# Changing an antibody Fv against a DUF2384 protein

The target is a DUF2384 domain-containing protein from Verrucomicrobiales.

Target sequence: MNKVREGLSFDEFHAMQEIPGVTEEKMGALLGMSRATLHRRKNTGFLDRAESDRLVRYARVFRTVRDFHRNQETAARWLNSPEMAFNYENPLDYADTEIGAREVEALIWRIENGVPN

Starting Fv, numbered sequentially along each chain: VH: EVQLQESGPSLVKPSQTLSLTCSVTGDSVSSGYWSWIRKFPGNKLEYMGYIEYKGDTYYHPSLKSRISITRDTSKNQYYLQLNSVTTEDTATYYCARSNLDYWGQGTSVTVSS VL: DIVLTQSPATLSVTPGDSVSLSCRASQSVKDNLHWYQQKSHESPRLLIKYASTRESGIPSRFSGSGSGTDFTLSINSVETEDFGMYFCQQSKTDPETFGGGTKLEIK

Computed backbone of the complex, before any changes:
Amino acid sequence: MNKVREGLSFDEFHAMQEIPGVTEEKMGALLGMSRATLHRRKNTGFLDRAESDRLVRYARVFRTVRDFHRNQETAARWLNSPEMAFNYENPLDYADTEIGAREVEALIWRIENGVPN
Amino acid sequence: EVQLQESGPSLVKPSQTLSLTCSVTGDSVSSGYWSWIRKFPGNKLEYMGYIEYKGDTYYHPSLKSRISITRDTSKNQYYLQLNSVTTEDTATYYCARSNLDYWGQGTSVTVSS
Amino acid sequence: DIVLTQSPATLSVTPGDSVSLSCRASQSVKDNLHWYQQKSHESPRLLIKYASTRESGIPSRFSGSGSGTDFTLSINSVETEDFGMYFCQQSKTDPETFGGGTKLEIK
Repeated sequence: MNKVREGLSFDEFHAMQEIPGVTEEKMGALLGMSRATLHRRKNTGFLDRAESDRLVRYARVFRTVRDFHRNQETAARWLNSPEMAFNYENPLDYADTEIGAREVEALIWRIENGVPN
Repeated sequence: EVQLQESGPSLVKPSQTLSLTCSVTGDSVSSGYWSWIRKFPGNKLEYMGYIEYKGDTYYHPSLKSRISITRDTSKNQYYLQLNSVTTEDTATYYCARSNLDYWGQGTSVTVSS
Repeated sequence: DIVLTQSPATLSVTPGDSVSLSCRASQSVKDNLHWYQQKSHESPRLLIKYASTRESGIPSRFSGSGSGTDFTLSINSVETEDFGMYFCQQSKTDPETFGGGTKLEIK
């Protein structure tokens, strides 16, 4: 008898998808899903452990960015626009590693605090 | 502690320009977002616009042709200009930080002949 | 523009009563809904952010709930200092908008 796999729900996936304002396919790709895997997760209703861990990382970054920007639409535009600090990569794409995610958060902190070193 | 304080005229004639100053202490106008909000008679609040850390602005579409928000980082102030005012612009005007967590005390402006 | 409709317009209560204030959005704002209090001759004060998160320093008798289009601010055991205007505000999309307010007054 196989144990049911624990993971975040697909409703939590959709909640995080809304902040950057990206397609379901784009959000799935950020979590390391192929189109086939995304389809399976929609049918089972929950993510696996690795996908859930990545979603938690994105949730942390997205909430930090949303809290800084005036509103969610402005946060989404910033996440999806070239950022000079990231060699003109989008912050959303830059955050696909833990190091990149931390650098996005650090940039927000520096802006909030007026040019920290 | 962050403090914001509005200053400017309390009476402006129709067709003139309303000019207000927000003086900020305890934070920098060169970081984050800095907003103007007004409250009309009858308690209706309107978000007018902001200036943000890069110096870019956003304006409410209904005001876009007559509003300007600017700043002076050396004085740690930011400003509202509203051109061609009418009696419909009579309101209490507030400046506010970022998440609208700190507001100025408000300044009452009447537009009347 | 996202229209926020607050009800009732006025709520008359006795100190010690528990009350609920409603805010309905014309389209989903998810959790991008915030609550403010404004007493006479004062500036607005942020109470609740993101539907349910109490701002630092706000008494625990204030709580927020809801998601999407229907939101509630609850005040358990109203105190005399709680009388005044209450506004909801959405930060989902530009232009940001406020509700028309609910006046909480003494019966």

All structures and binding outcomes here are predicted rather than measured.

## Design 1: VH S31D, VL D31L

Problem: Does this design bind more tightly or more loosely than the starting Fv?

Solution: Far more loosely, by prediction, so the start is kept. VH S31 only brushes target I111, E112 and G114, while VL D31 forms a salt bridge with target R66. The new design has no reliable pose, but leucine cannot keep that bridge, and the added aspartate may repel target E112.

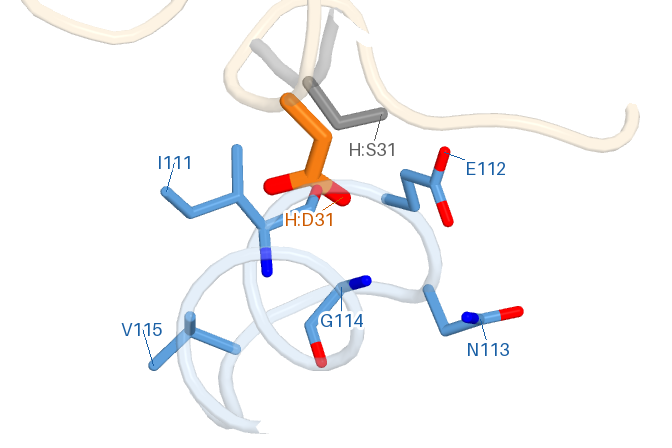
VH S31D near target I111, E112 and G114, with the old side chain gray, the new one orange and target residues blue. These views use one predicted model apiece and draw its polar contacts as dashes; the text goes by what most predictions agree on, which may be fewer bonds.

## Design 2: VL N32L/Y50E/E96N

Problem: Is binding less or more avid than in the best design so far?

Solution: Less avid, as modelled, and the changes are dropped. VL L32 still touches target Q72 but loses asparagine's hydrogen bonds to it and to target R66. VL E50 replaces a hydrogen bond to target D67 with a like-charge encounter. These costs probably outweigh new VH contacts elsewhere, although VL N96 keeps the bond to target N71.

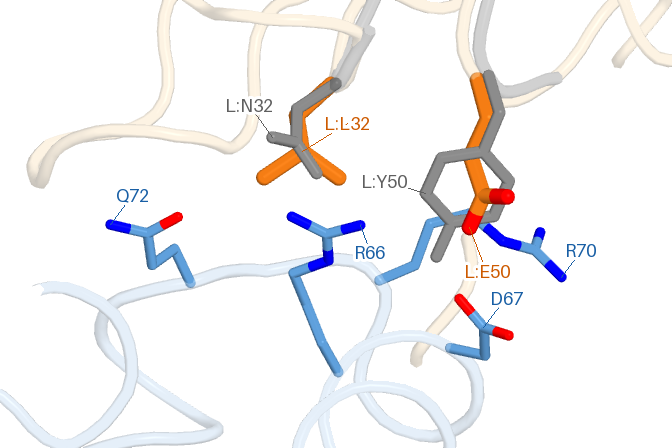
VL N32L/Y50E by target R66, D67, R70 and Q72, with the old binder overlaid on the new pose.

## Design 3: VH S31N/L100N, VL Q89M

Problem: Need we worry about binding with these changes?

Solution: No, predicted binding is about the same, and the start is kept. VH N31 gains hydrogen bonds to the backbone of target E112 and G114. VH 100 and VL 89 have little target contact before or after. The contacts do not explain why the added bonds bring no gain.

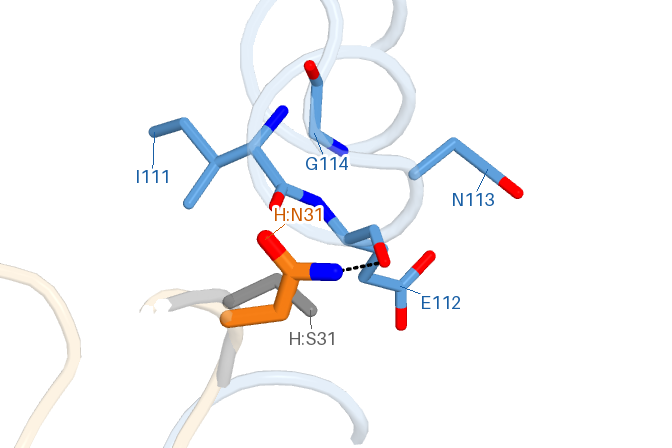
VH S31N beside target I111 through G114.

## Design 4: VH Y33E/Y53F, VL S91D

Problem: True or false: these changes strengthen binding.

Solution: False; computed binding is much weaker, and they are discarded. VH Y33 lies against target F68, H69 and T74, VH Y53 hydrogen-bonds to target W78, and VL S91 sits against target N71. No dependable pose emerges. Trading a ring for a charge beside target F68 is one plausible cause.

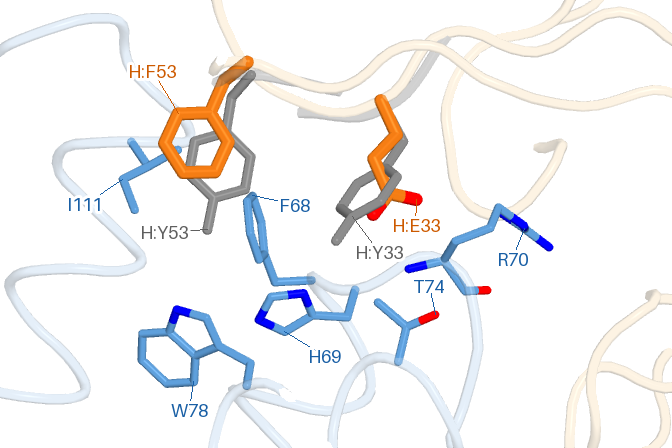
VH Y33E/Y53F, overlaid on the earlier pose, near target F68, H69, W78 and I111.

## Design 5: VH S35G/Y53F

Problem: Does this pair bind more tightly or more loosely than the best design so far?

Solution: Much more loosely in the prediction, so neither change stays. VH S35 has no lasting target contact, but glycine may loosen the base of its loop. Phenylalanine at VH 53 lacks the hydroxyl that bonds to target W78. With the new pose uncertain, either could be responsible.

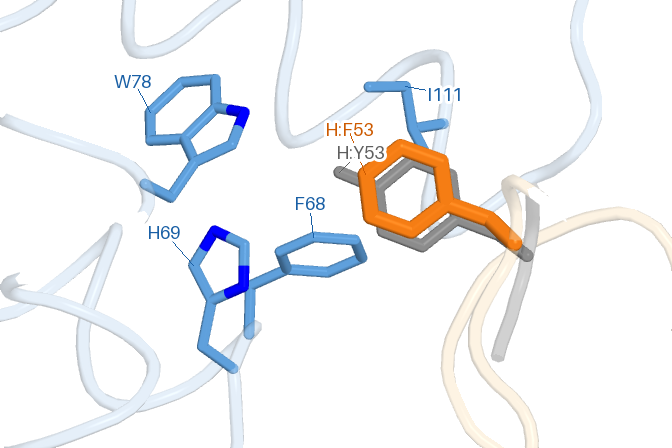
VH Y53F among target F68, H69, W78 and I111.

## Design 6: VH S31Q/Y33R, VL Y50P

Problem: Does this design hold the target less or more avidly?

Solution: Far less avidly, as computed, and it is set aside. Two rings disappear: VH Y33, against target F68 and H69, and VL Y50, which rests on target R66 and bonds to target D67. Losing packing on both chains may be why no convincing pose forms.

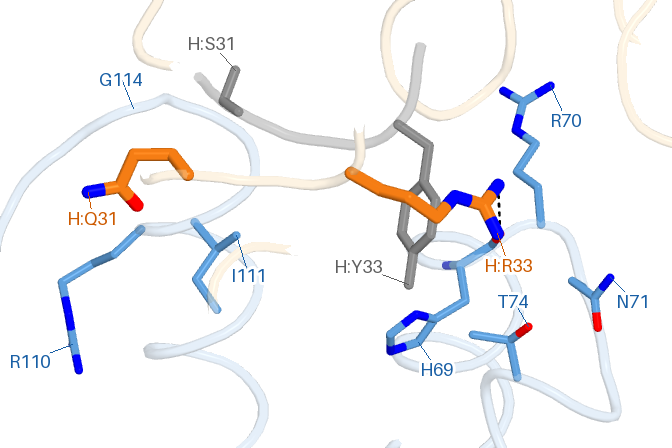
VH S31Q/Y33R near target H69, R70, T74 and I111.

## Design 7: VH S31G/Y33H, VL Y50R

Problem: Need we worry about binding with these changes?

Solution: Yes, binding is predicted to worsen, so the start stays. VH G31, like serine, only grazes the target. VH H33 keeps ring contact with target F68 and H69 but loses the hydrogen bond and the contact with target T74. VL R50 forms a salt bridge with target D67 yet approaches positive target R66, which loses its bond to VL N32. These opposite neighboring charges may make either charge awkward at VL 50.

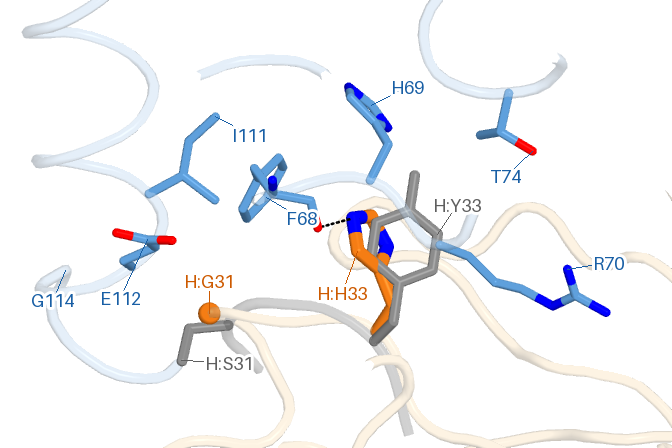
VH S31G/Y33H near target F68, H69, I111 and E112.

## Design 8: VL K92S/E96D

Problem: True or false: this pair strengthens binding.

Solution: False; modelled binding gets weaker, and the pair is dropped. VL D96 keeps the hydrogen bond to target N71 and adds a salt bridge with target R70. However, the short VL S92 gives up lysine's packing against target Q72, which may cost more than the bridge returns.

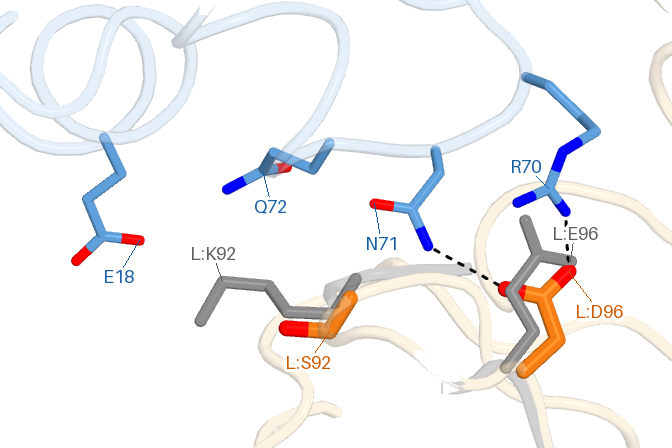
VL K92S/E96D beside target R70, N71 and Q72.

## Design 9: VH Y50S, VL D94Y

Problem: Is binding tighter or looser than in the best design so far?

Solution: Neither; it is predicted to be similar, and nothing is carried forward. VH S50 loses only a faint touch on target T74. VL Y94 gives up a hydrogen bond to target N71 and a salt bridge with target R77, but replaces a like-charge approach to target E73 with packing. Meanwhile VH K54 pairs with target E83, so gains and losses may cancel.

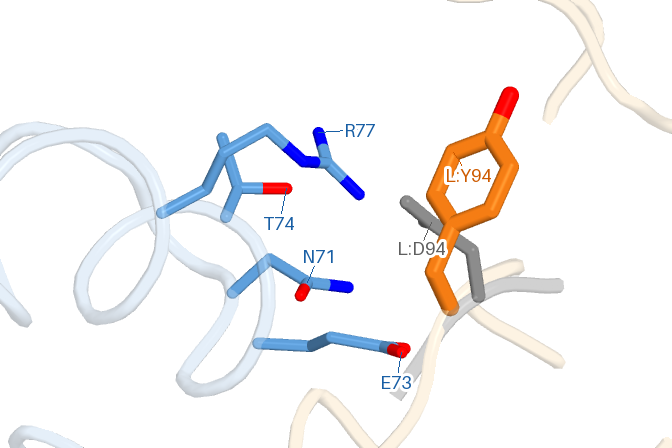
VL D94Y beside target N71, E73, T74 and R77.

## Design 10: VH Y33D, VL K92L/E96Q

Problem: Do these changes make binding less or more avid?

Solution: Far less avid, by prediction, and none is kept. Beforehand, VL K92 rests against target Q72 and VL E96 bonds to target N71; afterwards the pose is unresolved. As in design 4, an acid replacing the VH 33 ring beside target F68 is a suspect, though it is not tested alone.

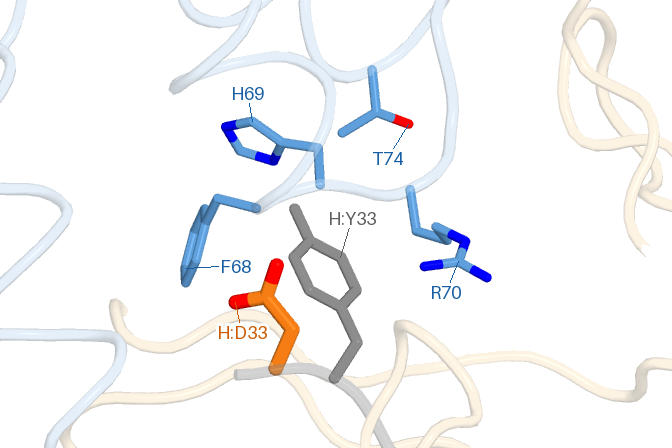
VH Y33D near target F68, H69, R70 and T74.

## Design 11: VH S28R/S31N, VL E96D

Problem: Need we worry about binding with these changes?

Solution: No, predicted binding improves, making this the best design so far. VH N31 reaches the backbone of target E112 with a hydrogen bond. VL D96 adds a salt bridge with target R70, which also bonds to VH Y47. VH 28 has no steady contact before or after. VH S31N and VL E96D appear with other partners in designs 3 and 8 without a gain, so the combination seems to matter.

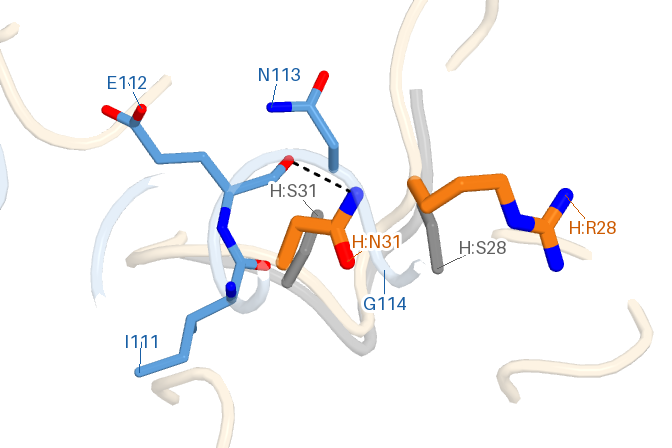
VH S28R/S31N with target I111 through G114.

## Design 12: VH N31S/Y33D, VL K92S

Problem: True or false: these changes strengthen binding over design 11.

Solution: False; computed binding falls steeply, and design 11 stays. The changes remove the VH N31 amide that bonds to target E112 and the VH Y33 ring on target F68, H69, R70 and T74. They also shorten VL 92, whose backbone bonds to target E73. No trustworthy pose results, again suggesting that an acid suits VH 33 poorly.

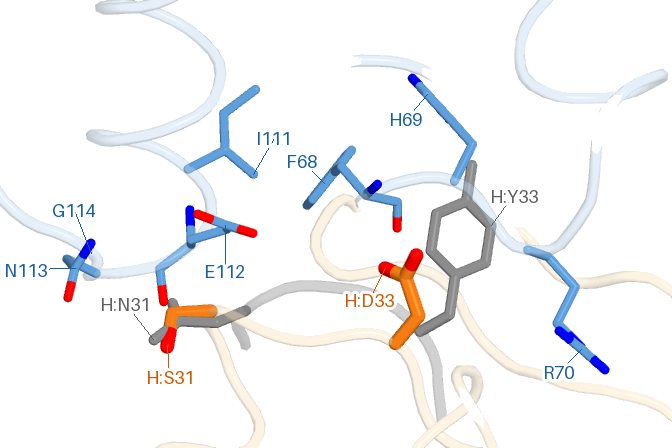
VH N31S/Y33D, overlaid on the earlier pose, near target F68, H69, R70 and E112.

## Design 13: VH N31Q/Y33P, VL Y50F

Problem: Does this design bind more tightly or more loosely than design 11?

Solution: Far more loosely, as modelled, and it is discarded. VH Q31 keeps the bond to target E112, but VH P33 touches only target F68. VL F50 stays on target R66 without bonding to target D67, and VL K92 and T93 lose their hold on target E73. The lost VH ring probably contributes.

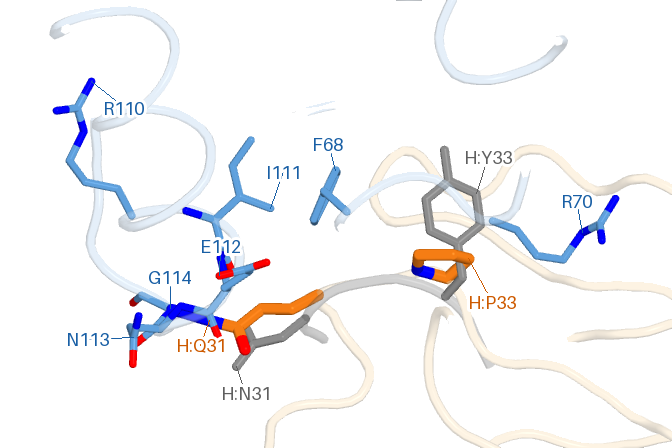
VH N31Q/Y33P near target F68, R70, I111 and E112.

## Design 14: VH G32R/N99K

Problem: Does this pair bind less or more avidly than design 11?

Solution: More avidly, by prediction, and it becomes the best design so far. Both old residues scarcely reach the target. Now VH R32 bonds to the backbone of target E112, while VH K99 lies against target D67 and bonds to the backbone of target H69 and R70. Long, positive side chains suit backbone carbonyls, apparently enough to offset the nearby charge of target R70.

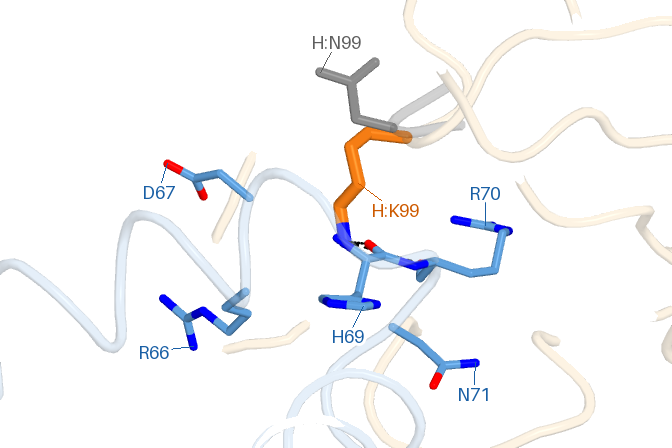
VH N99K beside target D67, H69 and R70.

## Design 15: VH Y33F, VL K30S/K92L

Problem: Need we worry about binding with these changes?

Solution: No, binding is expected to improve, giving a new best design so far. VH F33 loses the hydrogen bond to target H69 but still covers target F68, H69 and R70, suggesting that the ring matters more than the hydroxyl. VL S30 turns a touch on target E18 into a hydrogen bond. VL L92 keeps the backbone bond to target E73 and adds packing against target Q72. No single change can take the credit.

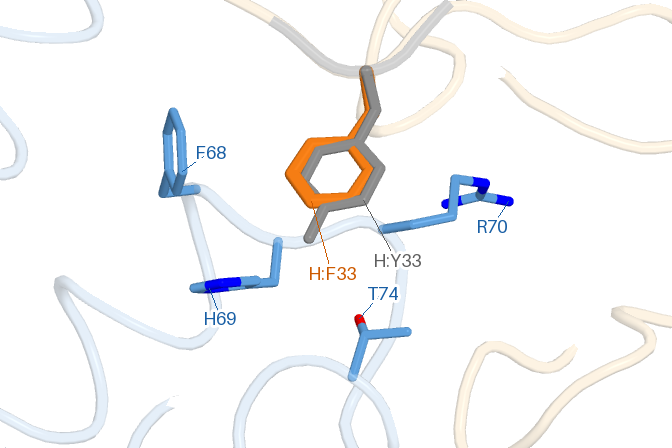
VH Y33F near target F68, H69, R70 and T74.

## Design 16: VH S35Y/Y53K, VL N32W

Problem: True or false: these changes strengthen binding over design 15.

Solution: False; predicted binding is much weaker, and they are dropped. VH K53 abandons target F68 and I111 for a salt bridge with target E83, while VH 35 remains marginal. VL W32 trades hydrogen bonds to target R66 and Q72 for broader packing and a bond to target E18. The pose shifts, perhaps from added bulk, and VH N31 and R32 lose their bonds to target E112.

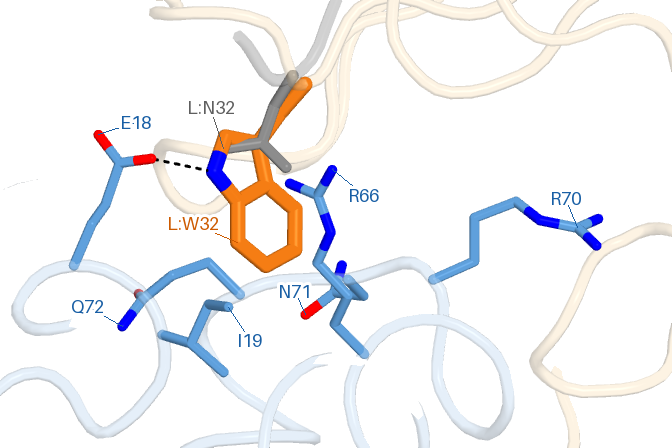
VL N32W among target E18, I19, R66 and Q72.

## What this target wants

The overall best is design 15, predicted to bind far better than the start. It carries VH S28R/S31N/G32R/Y33F/N99K and VL K30S/K92L/E96D.

Final Fv: VH: EVQLQESGPSLVKPSQTLSLTCSVTGDRVSNRFWSWIRKFPGNKLEYMGYIEYKGDTYYHPSLKSRISITRDTSKNQYYLQLNSVTTEDTATYYCARSKLDYWGQGTSVTVSS VL: DIVLTQSPATLSVTPGDSVSLSCRASQSVSDNLHWYQQKSHESPRLLIKYASTRESGIPSRFSGSGSGTDFTLSINSVETEDFGMYFCQQSLTDPDTFGGGTKLEIK

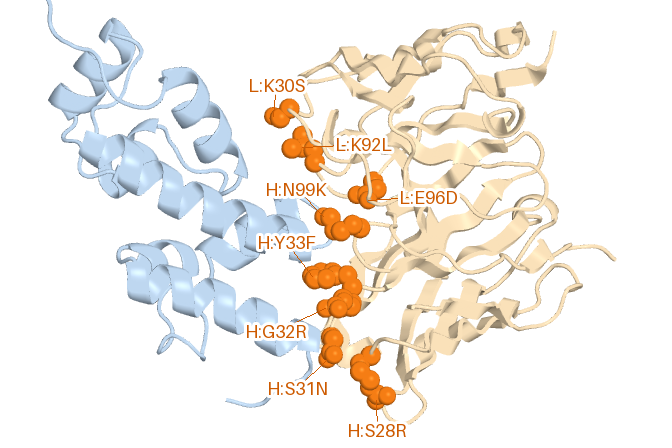
The final complex, with the target pale blue, the binder pale orange and changed side chains as orange spheres.

Because changes always come in groups, individual roles are inferred. The predictions favor rings around target F68: phenylalanine or tyrosine at VH 33, and tyrosine at VH 53. They also favor hydrogen-bond donors that reach the target backbone, with VH N31 and R32 at target E112 and VH K99 at target H69 and R70.

On VL, they favor aspartates at 31 and 96 to pair with target R66 and R70. VL N32 and Y50 supply hydrogen bonds around target R66, D67 and Q72, and leucine at VL 92 is large enough to cover target Q72.

The predictions disfavor designs with a charge or proline at VH 33 or VL 50, a replacement for VH Y53, or a hydrophobic residue at VL 32. New salt bridges do not appear to make up for lost packing.